Target, a recombinase domain-containing protein from Flavobacterium: MINAALKKKIVTTLGKQYSGKIIEYLNKNGVYNQKGEPYSASSIQNIVGGRKNETVESHILNLLASEQKRLKLLKIKKSKIIKNK
Binder at the start, a 92-residue minibinder: GMKPELEALLKKAASIKISQVDDLADEVAEVFLKEYSKEEIEAFDANLEENANEIMEKYGLSDDGEFDRVFNVANNGAMWALVEIDEEEAAQ

Every structure and every outcome below was computed; none was measured in the laboratory.

The modelled site lay mostly on target helices. One stretch held K7, K8, V11 and T12, with K16 and Q17 in the loop after it and Y18 and S19 beyond. Another ran from A41 to G49, with R51 in the loop that follows. The site therefore mixed positive charge, small polar groups and a few greasy patches.

Helix 4 of the binder covered most of it. Its M79, W80 and V83 packed around V11, while F71 lay against N46 and G49. D68 and N72 hydrogen-bonded to S42, D68 also to N46, N75 to K7 and N76 to Y18. D86 formed a salt bridge with K8. Helix 2 added D22, hydrogen-bonded to Q17, and D26, paired with K16. Helix 3 added D45, paired with K7.

Each candidate below was built on the running best, the design that had come out ahead so far.

## Candidate 1: D86A

The mutation D86A, near the end of helix 4, was predicted to be very harmful, so the starting design remained the running best. D86 had packed on the target's K8 and formed a salt bridge with it. Alanine is small and uncharged, so losing that attraction to a lysine probably contributed. The model could not settle on a placement for the new complex.

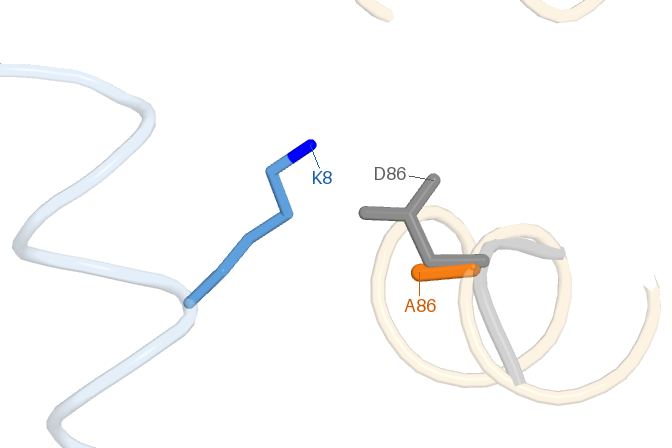
Close-up of D86A laid onto the earlier design's pose, with the old side chain in gray, the new one in orange and target residue K8 in blue. Here and below, any dashes link polar atoms that lie close in one sampled model; the description keeps to bonds found in a majority of the models.

## Candidate 2: D68N, W80F and V83I

This candidate carried three helix 4 mutations, D68N, W80F and V83I. Its predicted binding was far weaker, and the running best did not change. D68 had hydrogen-bonded to S42 and N46, W80 had packed on V11 and K16, and V83 had packed on K8, V11 and T12. No reliable pose emerged for the variant. D68N removed a negative charge and W80F shrank an aromatic ring, but the three changes came together, so the damage cannot be assigned to any one.

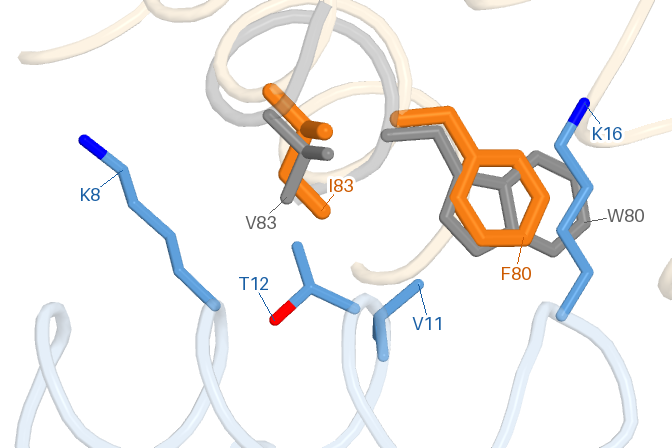
Close-up of V83I and W80F, with target residues K8, V11, T12 and K16.

## Candidate 3: N76Y

N76Y, in the middle of helix 4, scored far below the running best, which was kept. N76 had made a hydrogen bond to the target's Y18. Tyrosine is much bulkier than asparagine, and a likely reason for the drop is that the space beside Y18 suited a small polar side chain better. With no dependable pose, the clash itself remains a guess.

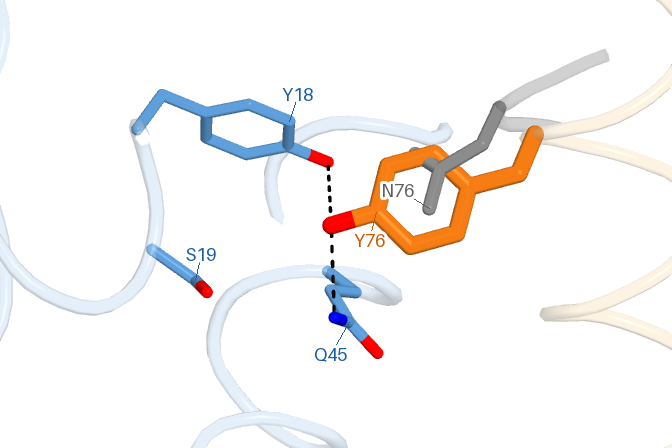
Close-up of N76Y, with target residues Y18, S19 and Q45.

## Candidate 4: P4K, V28I and W80D

The mutations were P4K in helix 1, V28I in helix 2 and W80D in helix 4. Together they were predicted to bind far more weakly, leaving the running best in place. P4 and V28 had no steady contact with the target, whereas W80 had packed on V11 and K16. Putting a small charged group where a large aromatic had covered V11 is the most plausible problem, though the trio was never separated and its pose was unresolved.

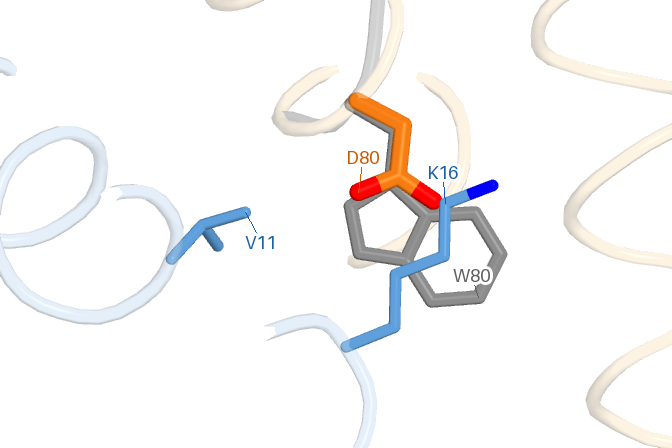
Close-up of W80D laid onto the earlier design's pose, with target residues V11 and K16.

## Candidate 5: N51Q and W80Y

N51Q, in helix 3, was paired with W80Y, in helix 4. The pair was predicted to be very harmful, and the starting design was still the running best. N51 had not touched the target steadily; W80 had packed on V11 and K16. Tyrosine keeps an aromatic ring, so the old contacts do not explain so large a loss. Nor do they show which mutation caused it, since the model gave no trustworthy placement.

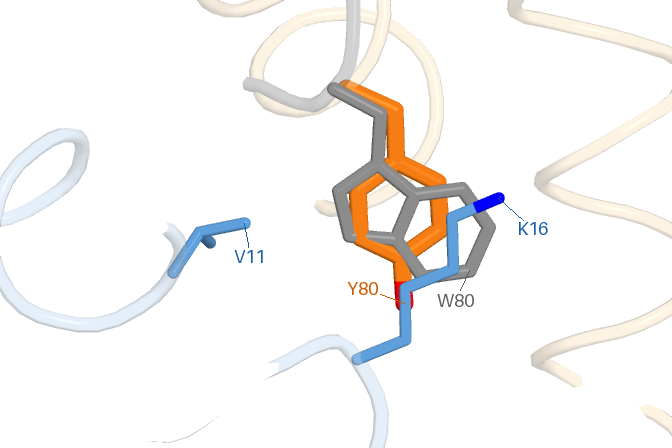
Close-up of W80Y, with target residues V11 and K16.

## Candidate 6: D22Y, D26E and W80Y

Here D22Y and D26E, both in helix 2, were combined with W80Y in helix 4. Predicted binding was far stronger, and this candidate became the running best. D22 had only hydrogen-bonded to Q17; Y22 packed on K16 and Q17 and hydrogen-bonded to S19. Y80 kept the packing on V11 and K16 and added a hydrogen bond to the backbone of K16. E26, by contrast, merely grazed K16, where D26 had made a salt bridge.

Elsewhere, N72 gained hydrogen bonds to N46 and to the backbones of S42 and N46, while D68 lost its bond to N46 and D86 its packing on K8. The broader contact made by a tyrosine at position 22 may have helped, but the three mutations share the credit.

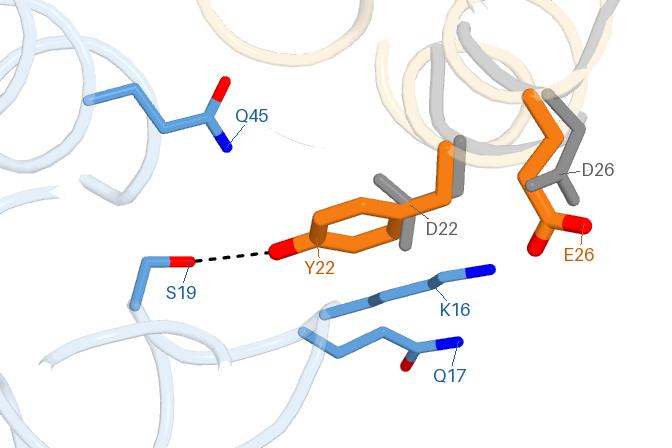
Close-up of D22Y and D26E, with target residues K16, Q17, S19 and Q45.

## Candidate 7: Q20E

Q20E, in helix 2, was predicted to be harmless: it scored level with the running best, which was retained. Neither Q20 nor E20 made steady contact with the target. A change of charge at a position away from the interface would be expected to matter little, and that fits the result.

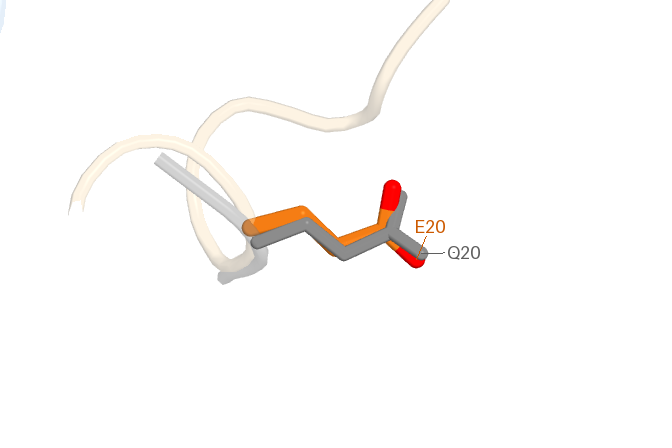
Close-up of Q20E, with no target residue near enough to be drawn.

## Candidate 8: E26D, L48M and Y80L

This candidate combined E26D in helix 2, L48M in helix 3 and Y80L in helix 4. It scored far below the running best, which stood. E26 had only skimmed K16, and L48 had lightly touched K7 and G49. Y80 had done more, packing on V11 and K16 and hydrogen-bonding to the backbone of K16. Leucine is greasy but cannot make that hydrogen bond, a possible cause of the loss. The mutations were not tested apart, and the new pose was uncertain.

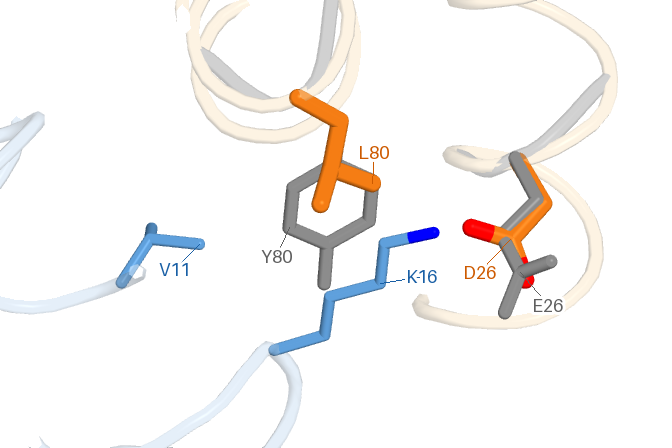
Close-up of Y80L and E26D laid onto the earlier design's pose, with target residues V11 and K16.

## Candidate 9: D45S and N72D

D45S, in helix 3, came with N72D, in helix 4. The pair was predicted to bind far more weakly, so it was not carried forward. D45 had held a salt bridge with K7, which the uncharged serine could not keep. N72 had packed on Q45 and hydrogen-bonded to S42 and N46, both side chains and backbones. Either change could have done the harm, and no clear pose was found to tell them apart.

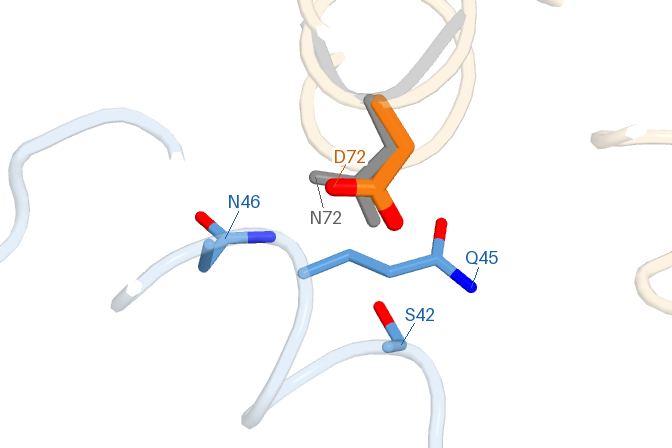
Close-up of N72D laid onto the earlier design's pose, with target residues S42, Q45 and N46.

## Candidate 10: D45Q

D45Q, alone in helix 3, was predicted to be helpful and became the running best. D45 had formed a salt bridge with the target's K7; Q45 packed on K7 instead. Glutamine is longer than aspartate and uncharged, so it could still reach the lysine. Why this should beat a salt bridge, the contacts do not show.

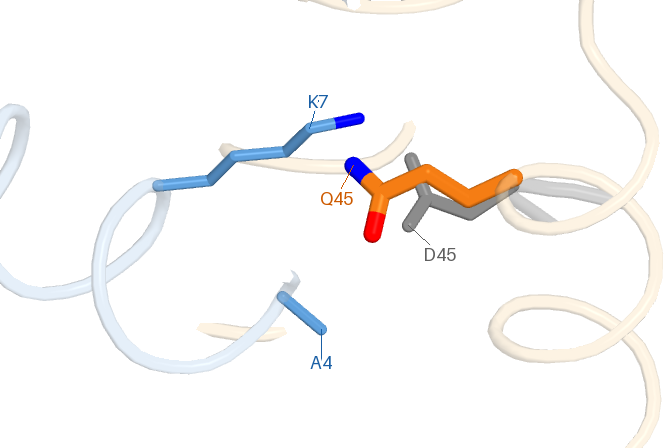
Close-up of D45Q, with target residues A4 and K7.

## Candidate 11: E26L, N76I and M79R

The mutations were E26L in helix 2 and N76I and M79R in helix 4. Predicted binding was far weaker, and the running best held. E26 had by now formed a salt bridge with K16, N76 had hydrogen-bonded to Y18 and Q45, and M79 had packed on K7, V11, Y18 and V48. M79R put a positive charge into a greasy spot beside a lysine, which was probably unfavorable. Still, all three positions had useful contacts, and the group's loss cannot be divided among them.

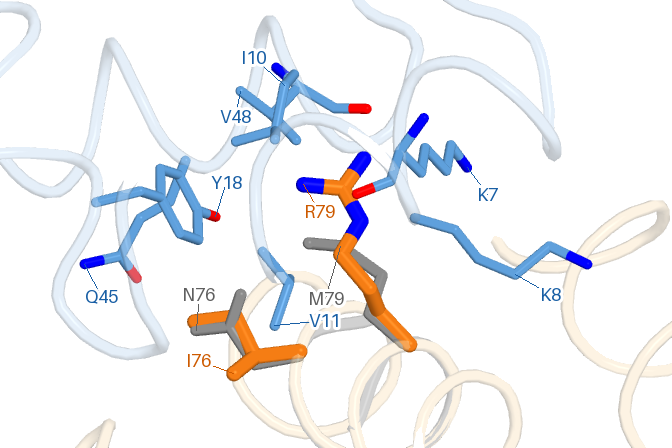
Close-up of M79R and N76I laid onto the earlier design's pose, with target residues K7, K8, I10, V11, Y18, Q45 and V48.

## Candidate 12: N75D

N75D, a single mutation in helix 4, was predicted to be very harmful, and the running best was unchanged. N75 had hydrogen-bonded to K7 and packed on G49. Aspartate is close to asparagine in size, and its negative charge might have been expected to suit K7. The contacts therefore leave the loss unexplained, and the variant had no settled pose to consult.

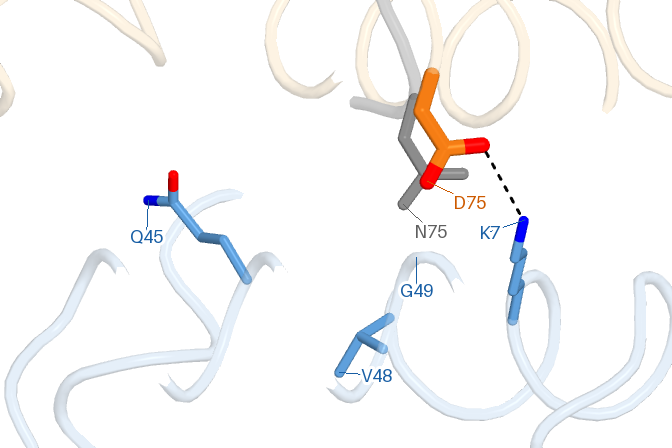
Close-up of N75D, with target residues K7, Q45, V48 and G49.

## Candidate 13: I18Y, D68G and E87D

I18Y, in helix 2, was joined by D68G and E87D, in helix 4. The combination scored far below the running best and was set aside. I18 had lacked steady contact, yet Y18 of the binder packed on the target's A41, S42 and Q45 and hydrogen-bonded to Q45. The binder's Y22 also gained a hydrogen bond to the target's Q45.

Against that, the binder's Q45 lost its packing on K7 and Y80 its packing on V11. G68 grazed only N46, where D68 had lightly touched S42, N46 and R51, and D87 lost E87's slight touch on T12. The lost contacts may have outweighed the new ones, but no single mutation can be blamed.

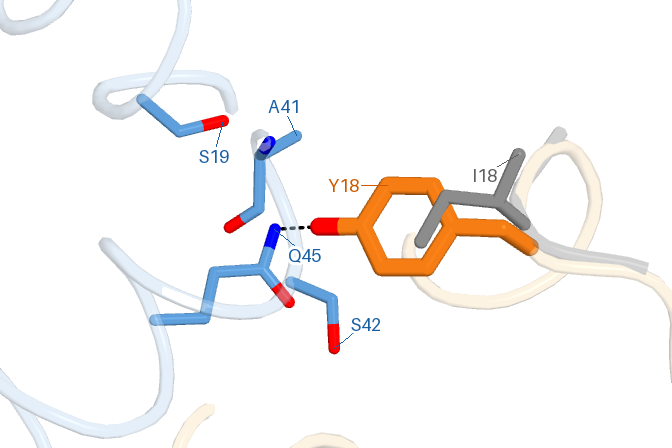
Close-up of I18Y, with target residues S19, A41, S42 and Q45.

## Candidate 14: D68N and Y80E

Two helix 4 mutations, D68N and Y80E, were made together. They were predicted to be very harmful, and the running best stayed in place. D68 had made light contact with S42, N46 and R51; Y80 had packed on V11 and K16 and hydrogen-bonded to the backbone of K16. Replacing an aromatic with a charged side chain next to greasy V11 is a likely weakness, though D68N may have contributed. The pose was not resolved.

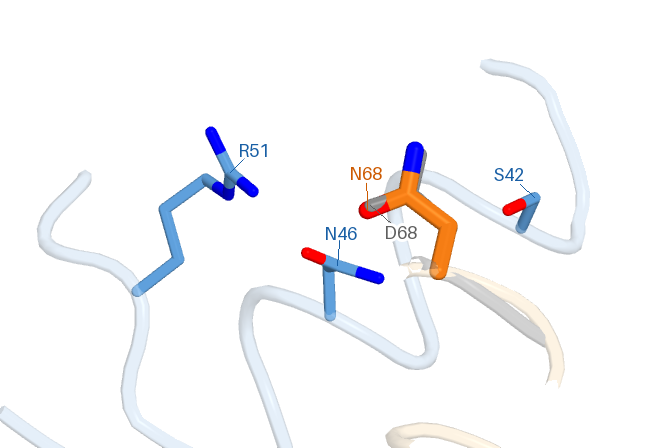
Close-up of D68N laid onto the earlier design's pose, with target residues S42, N46 and R51.

## Candidate 15: F71L and N72Q

F71L and N72Q, neighbors in helix 4, were predicted to bind more tightly together and became the running best. L71 touched N46 and G49 only lightly, where F71 had packed on them. Q72 kept the packing on Q45 and the hydrogen bonds to S42, its backbone and N46, losing only the one to the backbone of N46.

Around them, I18 gained packing on A41 and S42, and Y22 a hydrogen bond to the backbone of S19, while the binder's Q45 let go of K7. Those helix 2 gains may account for the improvement, but the two mutations were not separated.

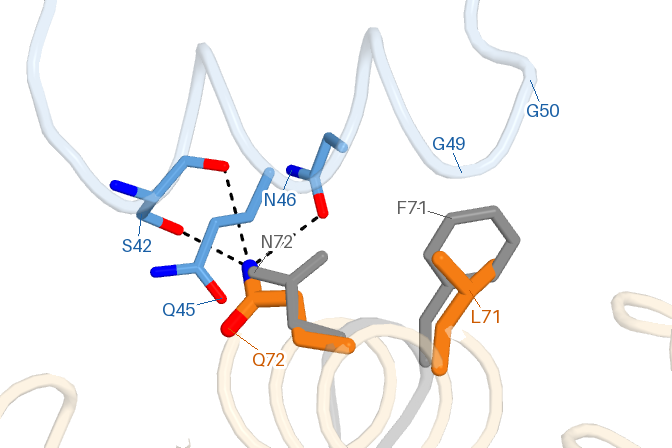
Close-up of N72Q and F71L, with target residues S42, Q45, N46, G49 and G50.

## Candidate 16: E42D and Q72R

E42D, in helix 3, was combined with Q72R, in helix 4. Predicted binding was far weaker, and the running best was kept. E42 had no steady contact, while Q72 had packed on Q45 and hydrogen-bonded to S42 and N46. Arginine is larger and positively charged, so it probably fitted that polar pocket poorly. E42D was never tested alone, and the pose was unclear.

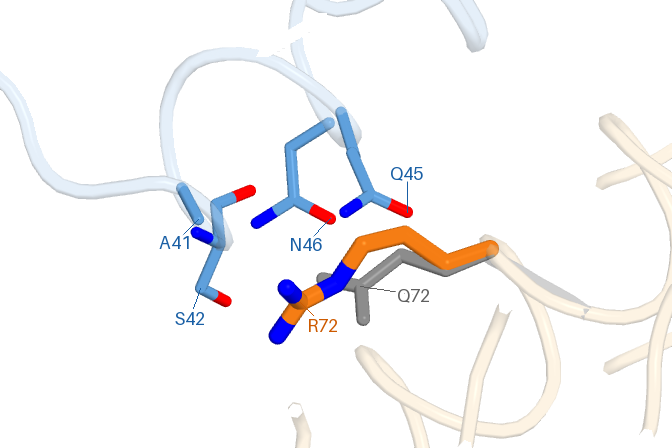
Close-up of Q72R laid onto the earlier design's pose, with target residues A41, S42, Q45 and N46.

## Candidate 17: E26K, L48Y and N75D

The mutations were E26K in helix 2, L48Y in helix 3 and N75D in helix 4. The set was predicted to be very harmful and did not replace the running best. E26 had packed on K16, L48 on G49, and N75 had packed on G49 and hydrogen-bonded to K7. E26K set a positive charge facing a lysine, which would be expected to repel. N75D had already failed alone, so it may have been enough by itself.

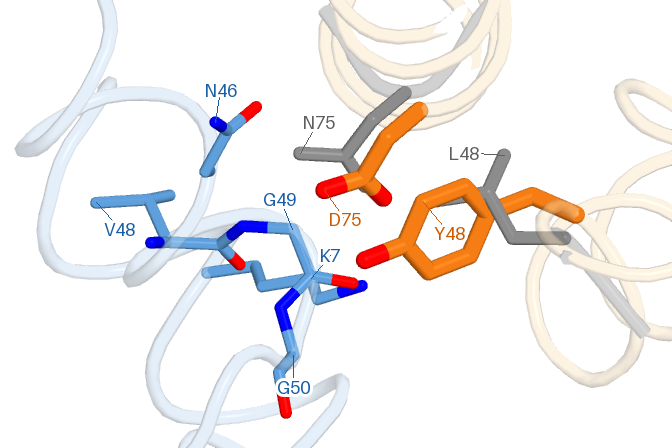
Close-up of N75D and L48Y laid onto the earlier design's pose, with target residues K7, N46, V48, G49 and G50.

## The best design and its lessons

The overall best was candidate 15, predicted to bind far more strongly than the start. It carried D22Y, D26E, D45Q, F71L, N72Q and W80Y: GMKPELEALLKKAASIKISQVYDLAEEVAEVFLKEYSKEEIEAFQANLEENANEIMEKYGLSDDGEFDRVLQVANNGAMYALVEIDEEEAAQ

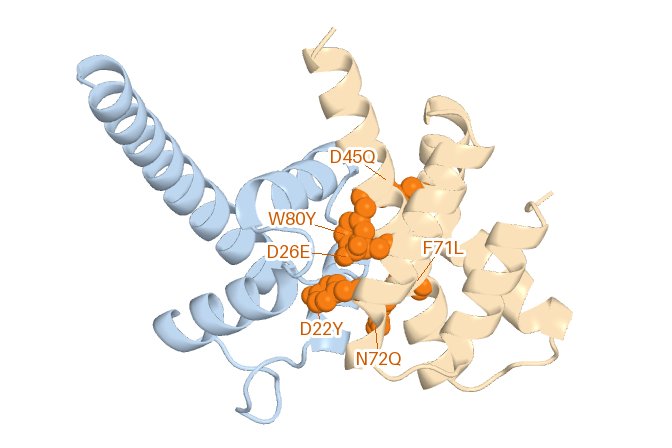
The whole final complex, with the target in pale blue, the binder in pale orange and the side chains that differ from the start as orange spheres.

The predictions favored a binder whose helix 4 carried the interface. Near V11 and K16, position 80 seemed to want an aromatic that can also hydrogen-bond: tyrosine was in the best design, although it had failed earlier beside N51Q. Phenylalanine, leucine, aspartate and glutamate all appeared in losing combinations. M79 and V83 filled the greasy ground around V11 and were best left alone, though their replacements were tested only in groups.

Small polar side chains suited the middle of helix 4. N75 and N76 each lost badly to a single mutation, aspartate and tyrosine respectively. Position 72 accepted glutamine, while aspartate and arginine lost in company.

The target's lysines favored acidic partners in places. D86 opposite K8 had the clearest support, since D86A failed alone. Glutamate at 26, near K16, was in the best design; leucine, lysine and a return to aspartate all fell in groups. The rule had limits: at 45, near K7, neutral glutamine beat aspartate, and at 75 a new negative charge was harmful. D68, near N46 and R51, was also worth keeping, with less certainty.

On helix 2, tyrosine at 22 reached K16, Q17, S19 and Q45, and I18 lay against A41 and S42. The main things to avoid were positive charge facing the lysines, charge beside V11, and the assumption that more contacts mean tighter predicted binding.